Nanobody design against an Enterobacterales DNA-binding protein

The target is a DNA-binding protein from Enterobacterales, or possibly one domain of it: MAQGSTRSKVELFRKVFITHARQAGGSFVTVADRARIARHFLDYLKDNGIKLRQMDSLKVKYIEHYIAERKANNISHRTLQNEMSMLRAILAQAGKHKLADPDNARLSNRALGIADTSR

The starting nanobody, numbered sequentially along the chain: QVQLVESGGGLVQAGGSLRLSCAASGSIFKILFAGWYRQAPGKQREVVATSLSEDDFVYADSVKGRFTISRDNDKNTVDLQMNNLKPEDTADYYCRAIFKFSPGDNKRYWGQGTQVTVSS

All structures and binding changes here are predictions from computed models, not measurements.

The first substitution is S53H, at a CDR2 serine that only grazes the target's H65. The variant is predicted to bind worse. It cannot be placed reliably on the target, perhaps because an imidazole ring needs more room than this site offers.

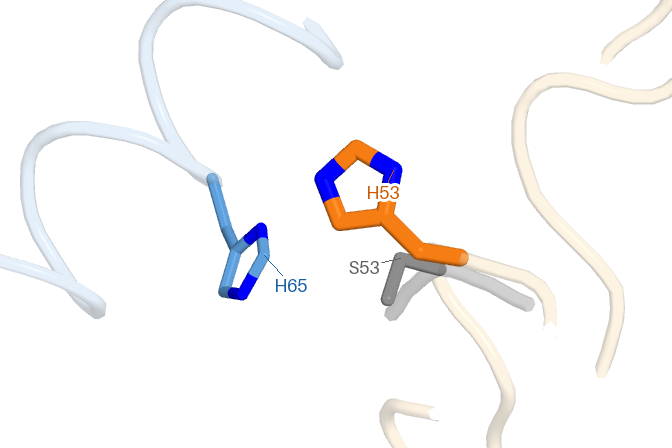
S53H beside the target's H65, with the old side chain in gray, the new one in orange and target residues in blue. In every panel, a dashed line is a polar contact in that particular model; some don't hold up in repeat predictions, and the text doesn't count them.

F33L changes a CDR1 phenylalanine that rests against the target's N48 and E69. Compared with the working design, it ranks about equally for predicted binding and is not kept. Leucine lies against the target's H65 instead. The binder's L52 gains a backbone hydrogen bond to H65, while its T50 loses packing against N48. These changes may cancel, and the aromatic ring appears dispensable.

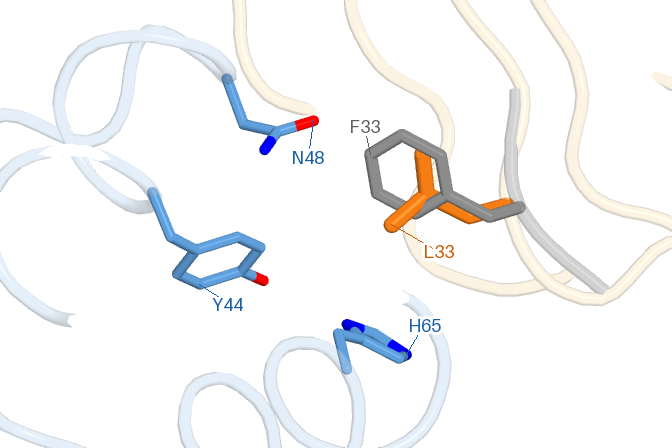
F33L with the target's Y44, N48 and H65.

S53T returns to the serine at the edge of the target's H65. The computed effect on binding is unfavorable, and no dependable pose emerges. Threonine keeps the hydroxyl and adds only a methyl group, so this position may tolerate little extra bulk, although its faint contact does not explain such sensitivity.

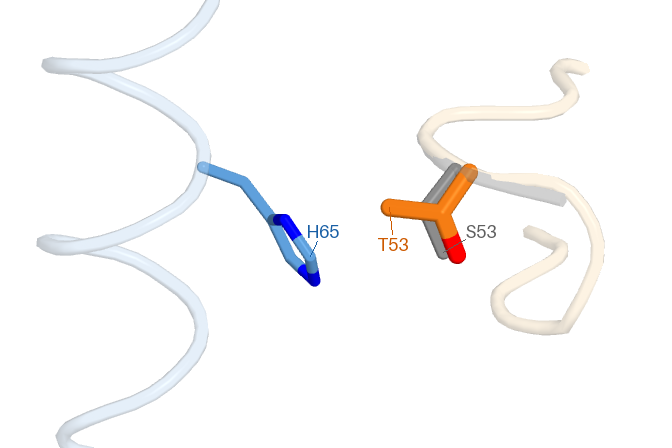
S53T near the target's H65.

F33W enlarges the ring lying against the target's N48 and E69. Of the two, the working design is the better predicted binder. The variant has no convincing placement. Since leucine is tolerated here, the indole is probably too large.

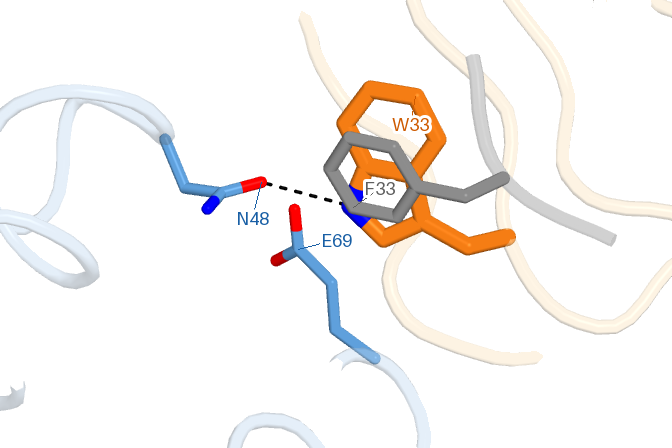
F33W with the target's N48 and E69.

R108L replaces a CDR3 arginine that forms a salt bridge with the target's E69. The substitution is predicted to reduce affinity, and the pose becomes uncertain. Leucine offers neither a charge nor a hydrogen bond, which probably suits this polar patch poorly.

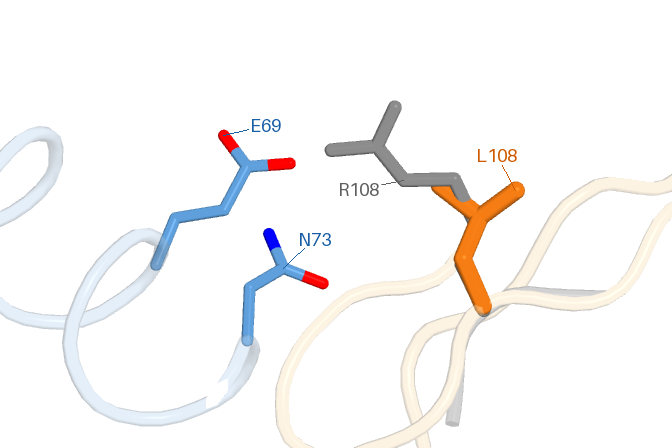
R108L near the target's E69 and N73.

L32Y+F33S changes neighboring CDR1 residues: L32 touches the target's A72, and F33 its N48 and E69. Carrying both, the binder is predicted to bind far better, and this becomes the working design. Y32 covers the target's A68 as well as A72, while S33 only brushes E69. Alanines leave a shallow helical surface that suits a flat ring, and a smaller residue next door may let the loop settle closer. Neither substitution is tested alone, so the gain belongs to the pair.

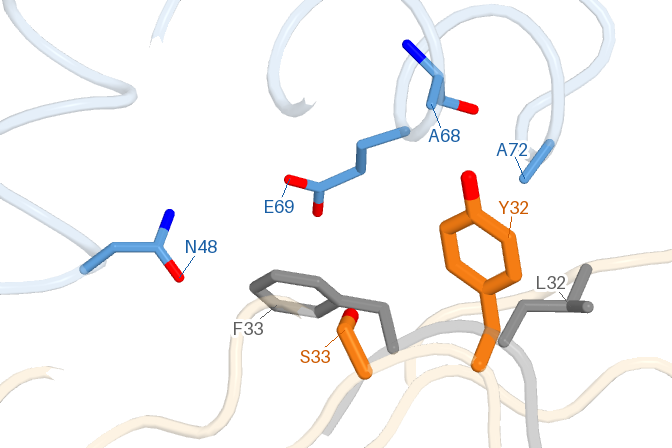
L32Y+F33S with the target's N48, A68, E69 and A72.

R96Y alters a CDR3 arginine that now hydrogen-bonds to the target's N48. The variant is expected to bind worse. Tyrosine keeps a hydrogen bond to N48, so the contacts do not explain the drop. Losing a positive charge near the target's E69, the arginine's salt-bridge partner in the starting design, may matter.

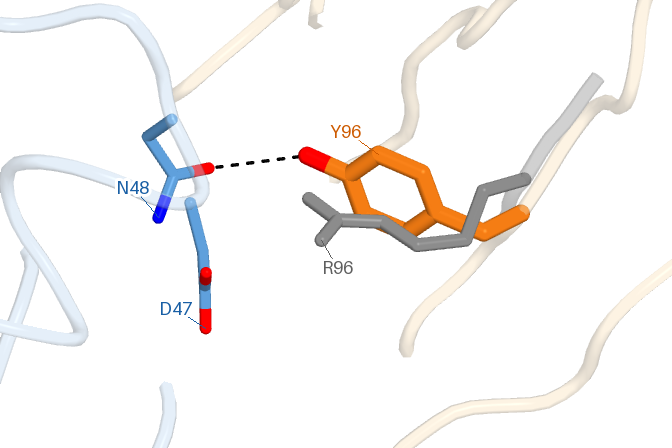
R96Y with the target's D47 and N48.

D56W replaces a CDR2 aspartate that sits against the target's K61 and H65, with a salt bridge to the first and a hydrogen bond to the second. Against the working design, it ranks lower for predicted binding. Tryptophan lies along the target's I50, K61 and Y62, while the binder's S33 gains a hydrogen bond and packing with H65, and its R108 a hydrogen bond to N73. These additions apparently cannot make up for the aspartate's polar pairings.

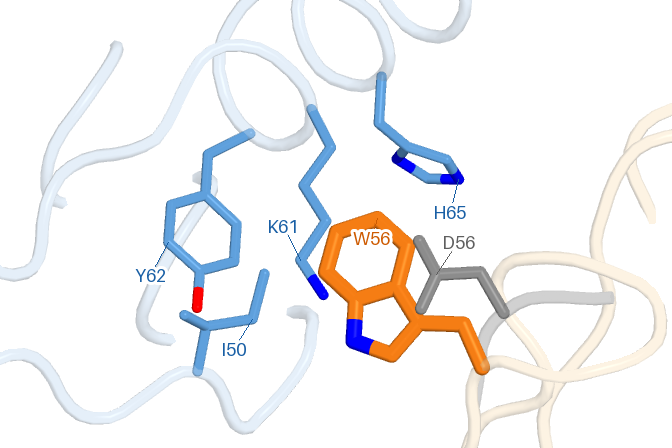
D56W with the target's I50, K61, Y62 and H65.

N106F changes a CDR3 asparagine resting on the target's A72. The modelled effect on binding is neutral, and the working design stays. Phenylalanine spreads across the target's A68, K71 and A72, and the binder's S33 again engages H65. The site evidently has room for a ring, but the contacts do not reveal why wider coverage brings no benefit.

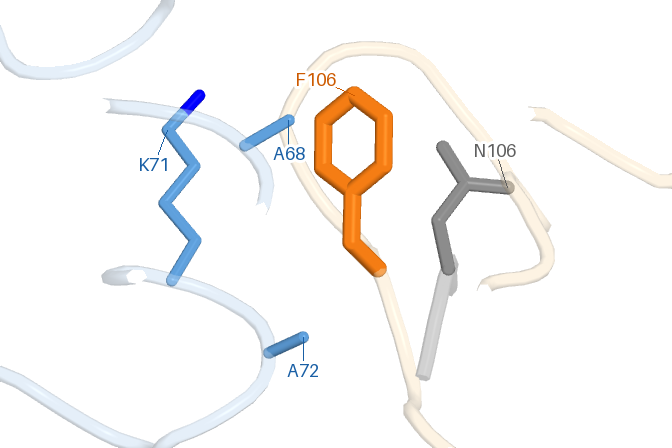
N106F with the target's A68, K71 and A72.

I98Y alters a CDR3 isoleucine that leans on the target's E69. Neither design is clearly the better predicted binder, so isoleucine stays. Tyrosine keeps the E69 contact and adds packing and a hydrogen bond with the target's N73. The binder's R96 trades its hydrogen bond to N48 for one to the D47 backbone, and the backbone of its F101 bonds to N74. This looks like a rearrangement with little net benefit.

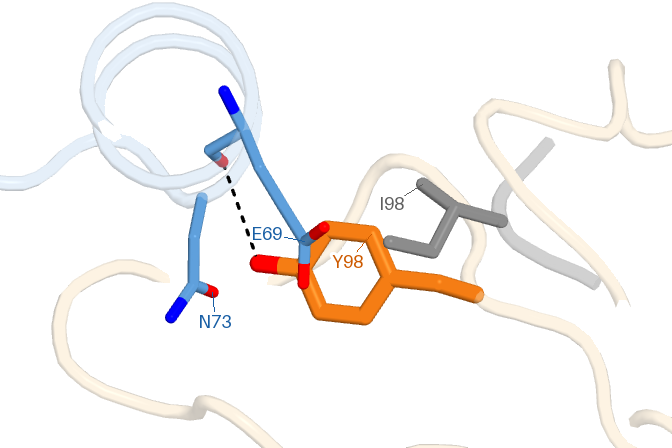
I98Y with the target's E69 and N73.

L52Q replaces a CDR2 leucine nestled among the target's N48, I50 and H65. It is predicted to reduce affinity sharply, and no reliable complex forms in the model. Leucine probably serves as a close-fitting hydrophobic anchor, a role that a flexible, polar amide fills poorly.

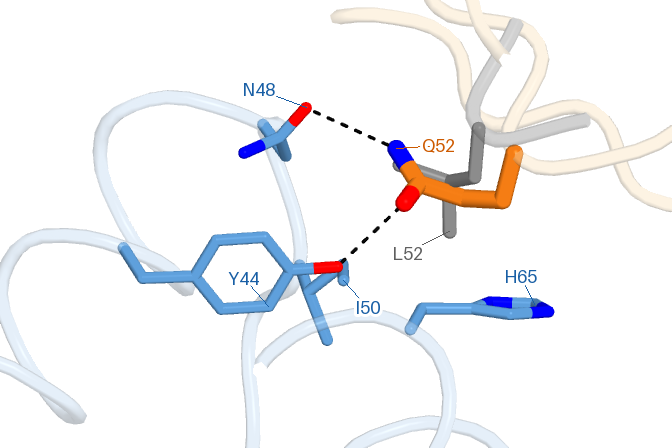
L52Q with the target's Y44, N48, I50 and H65.

Y32T shrinks the CDR1 residue covering the target's A68 and A72. Carrying it, the binder is predicted to bind far worse and loses its defined pose. Threonine is likely too short to span the alanines. This supports a role for the tyrosine alongside S33, without showing what the serine contributes.

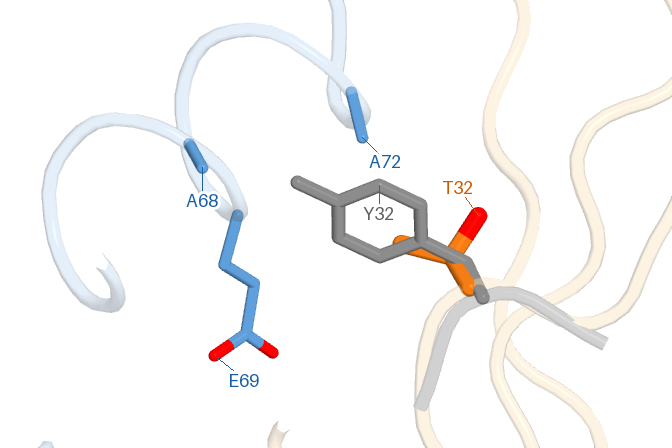
Y32T near the target's A68, E69 and A72.

G104F changes a CDR3 glycine that has no persistent contact with the target. The variant is predicted to bind better and becomes the working design. The phenylalanine makes no consistent contact either. However, the binder's F101 now rests on the target's A72 and forms a backbone-to-backbone hydrogen bond with it, and the backbone of its S102 bonds to N74. Replacing a flexible glycine may favor a loop shape that fits the end of the target's helix.

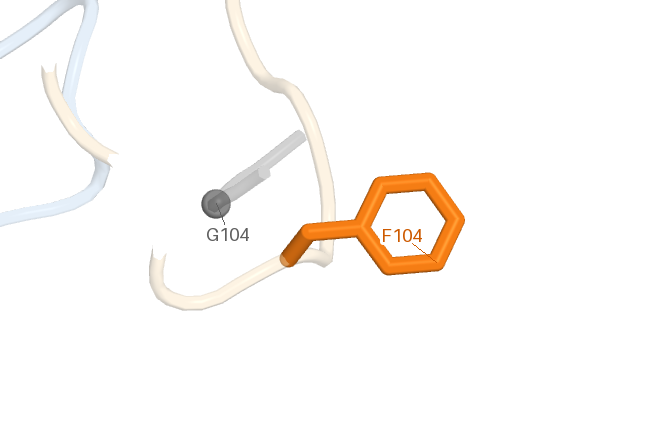
G104F, with no target residue close enough to be drawn.

L52Y+F101W enlarges both the leucine among the target's N48, I50 and H65 and the phenylalanine that touches and backbone-bonds to A72. The variant ranks far below the working design for predicted binding, with no trustworthy pose. Crowding at position 52 would fit a site that also disfavors glutamine, but either substitution could be responsible.

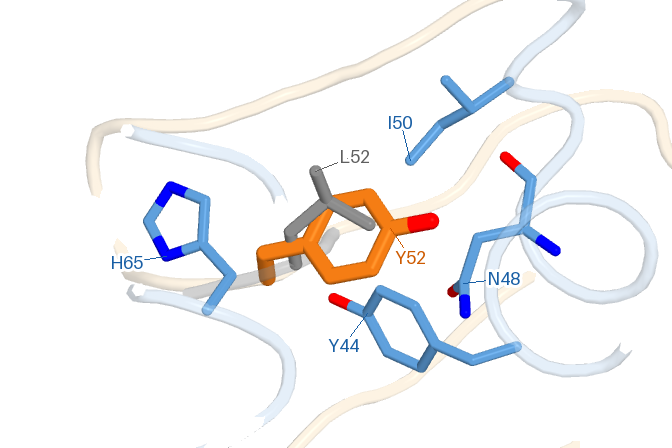
L52Y with the target's Y44, N48, I50 and H65.

V58H replaces a CDR2 valine lying against the target's G49 and I50. The computed effect on binding is favorable, and this becomes the working design. Histidine keeps both contacts and reaches the target's Y62, and the pose shifts. The binder's L52 also meets Y62, and its framework V47 meets D47. Its Y32 leaves E69 and A72 and gains H65, while its S33 loses a hydrogen bond to E69. The ring's longer reach plausibly helps, though the benefit may come from the repositioning as a whole.

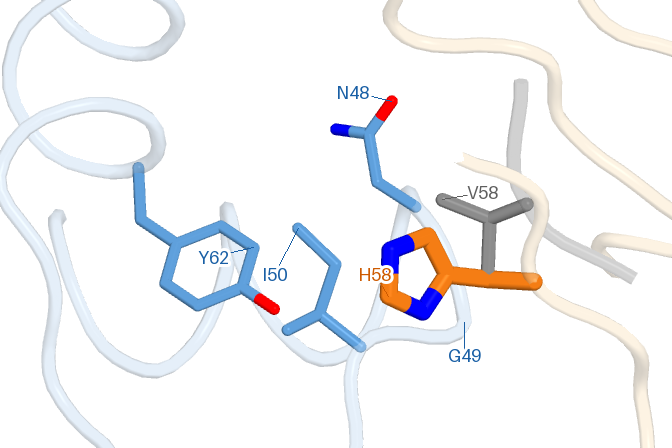
V58H with the target's N48, G49, I50 and Y62.

R108Q alters the CDR3 arginine that now hydrogen-bonds to the target's N73. Neither design has a clear edge in predicted binding, so arginine stays. Glutamine only skims the target's A72 and N73. The contrast with R108L may arise because glutamine remains polar, or because the arginine no longer pairs with E69 in this pose.

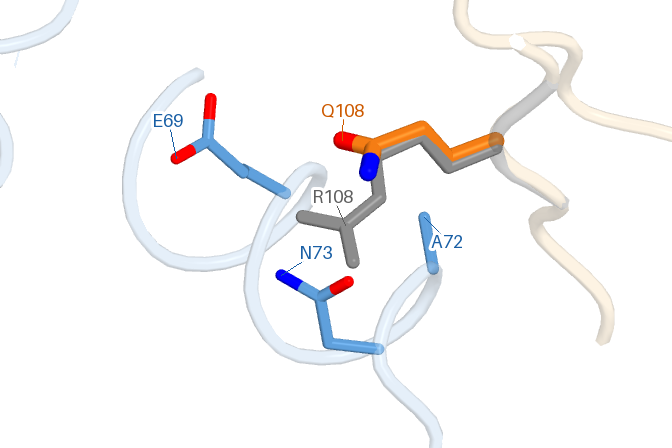
R108Q with the target's E69, A72 and N73.

Y32K+R96D replaces the tyrosine against the target's H65 and A68, and the arginine that hydrogen-bonds to N48 and again forms a salt bridge with E69. The pair is predicted to reduce affinity greatly, leaving no credible pose. Lysine lacks the flat ring, and aspartate would likely repel E69. Both fit the earlier losses at these positions, but their shares cannot be separated.

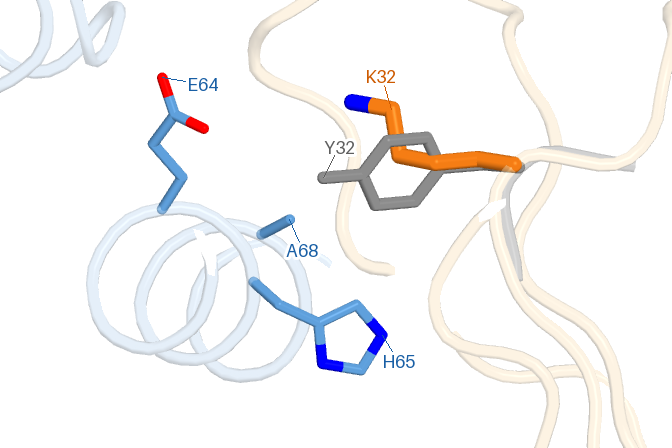
Y32K near the target's E64, H65 and A68.

The best design overall carries L32Y+F33S+V58H+G104F. It has a confidently modelled interface and is predicted to bind far better than the start.

Its sequence is: QVQLVESGGGLVQAGGSLRLSCAASGSIFKIYSAGWYRQAPGKQREVVATSLSEDDFHYADSVKGRFTISRDNDKNTVDLQMNNLKPEDTADYYCRAIFKFSPFDNKRYWGQGTQVTVSS

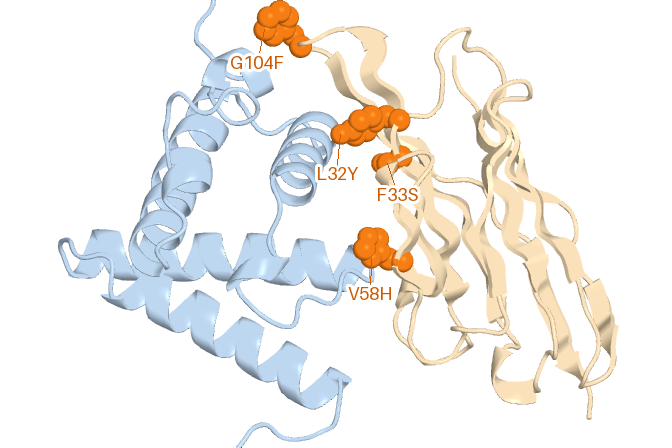
The final complex, with the target in pale blue, the binder in pale orange and the side chains that differ from the start as orange spheres.

The predictions favor a binder that covers the target's D47 to K51 stretch and the helical face from K61 to N73. At the center, they favor leucine at binder position 52, against the target's N48, I50, Y62 and H65, with histidine at 58 extending the coverage over G49, I50 and Y62. In CDR1 they favor tyrosine at 32, over H65 and A68, paired with serine at 33, which hydrogen-bonds to H65 in the final model. Phenylalanine is preferred to glycine at 104, perhaps for loop shape, although in the final model it also reaches the target's H77, G113 and T117.

Complementary charges appear worth keeping: the binder's D56 against the target's K61, and its R96 against E69 and N48. Untested support comes from the binder's Y37 and T50, which hydrogen-bond to the target's backbone, and its Y59 and D61, which engage K51. Positions 98 and 106 accept aromatic rings without predicted gain, and 108 accepts glutamine in the later pose.

The predictions argue against enlarging S53, tryptophan at 33 or 56, threonine at 32, glutamine at 52, tyrosine at 96 and, at least in the starting pose, leucine at 108. A longer list of contacts does not by itself mean better predicted binding to this target.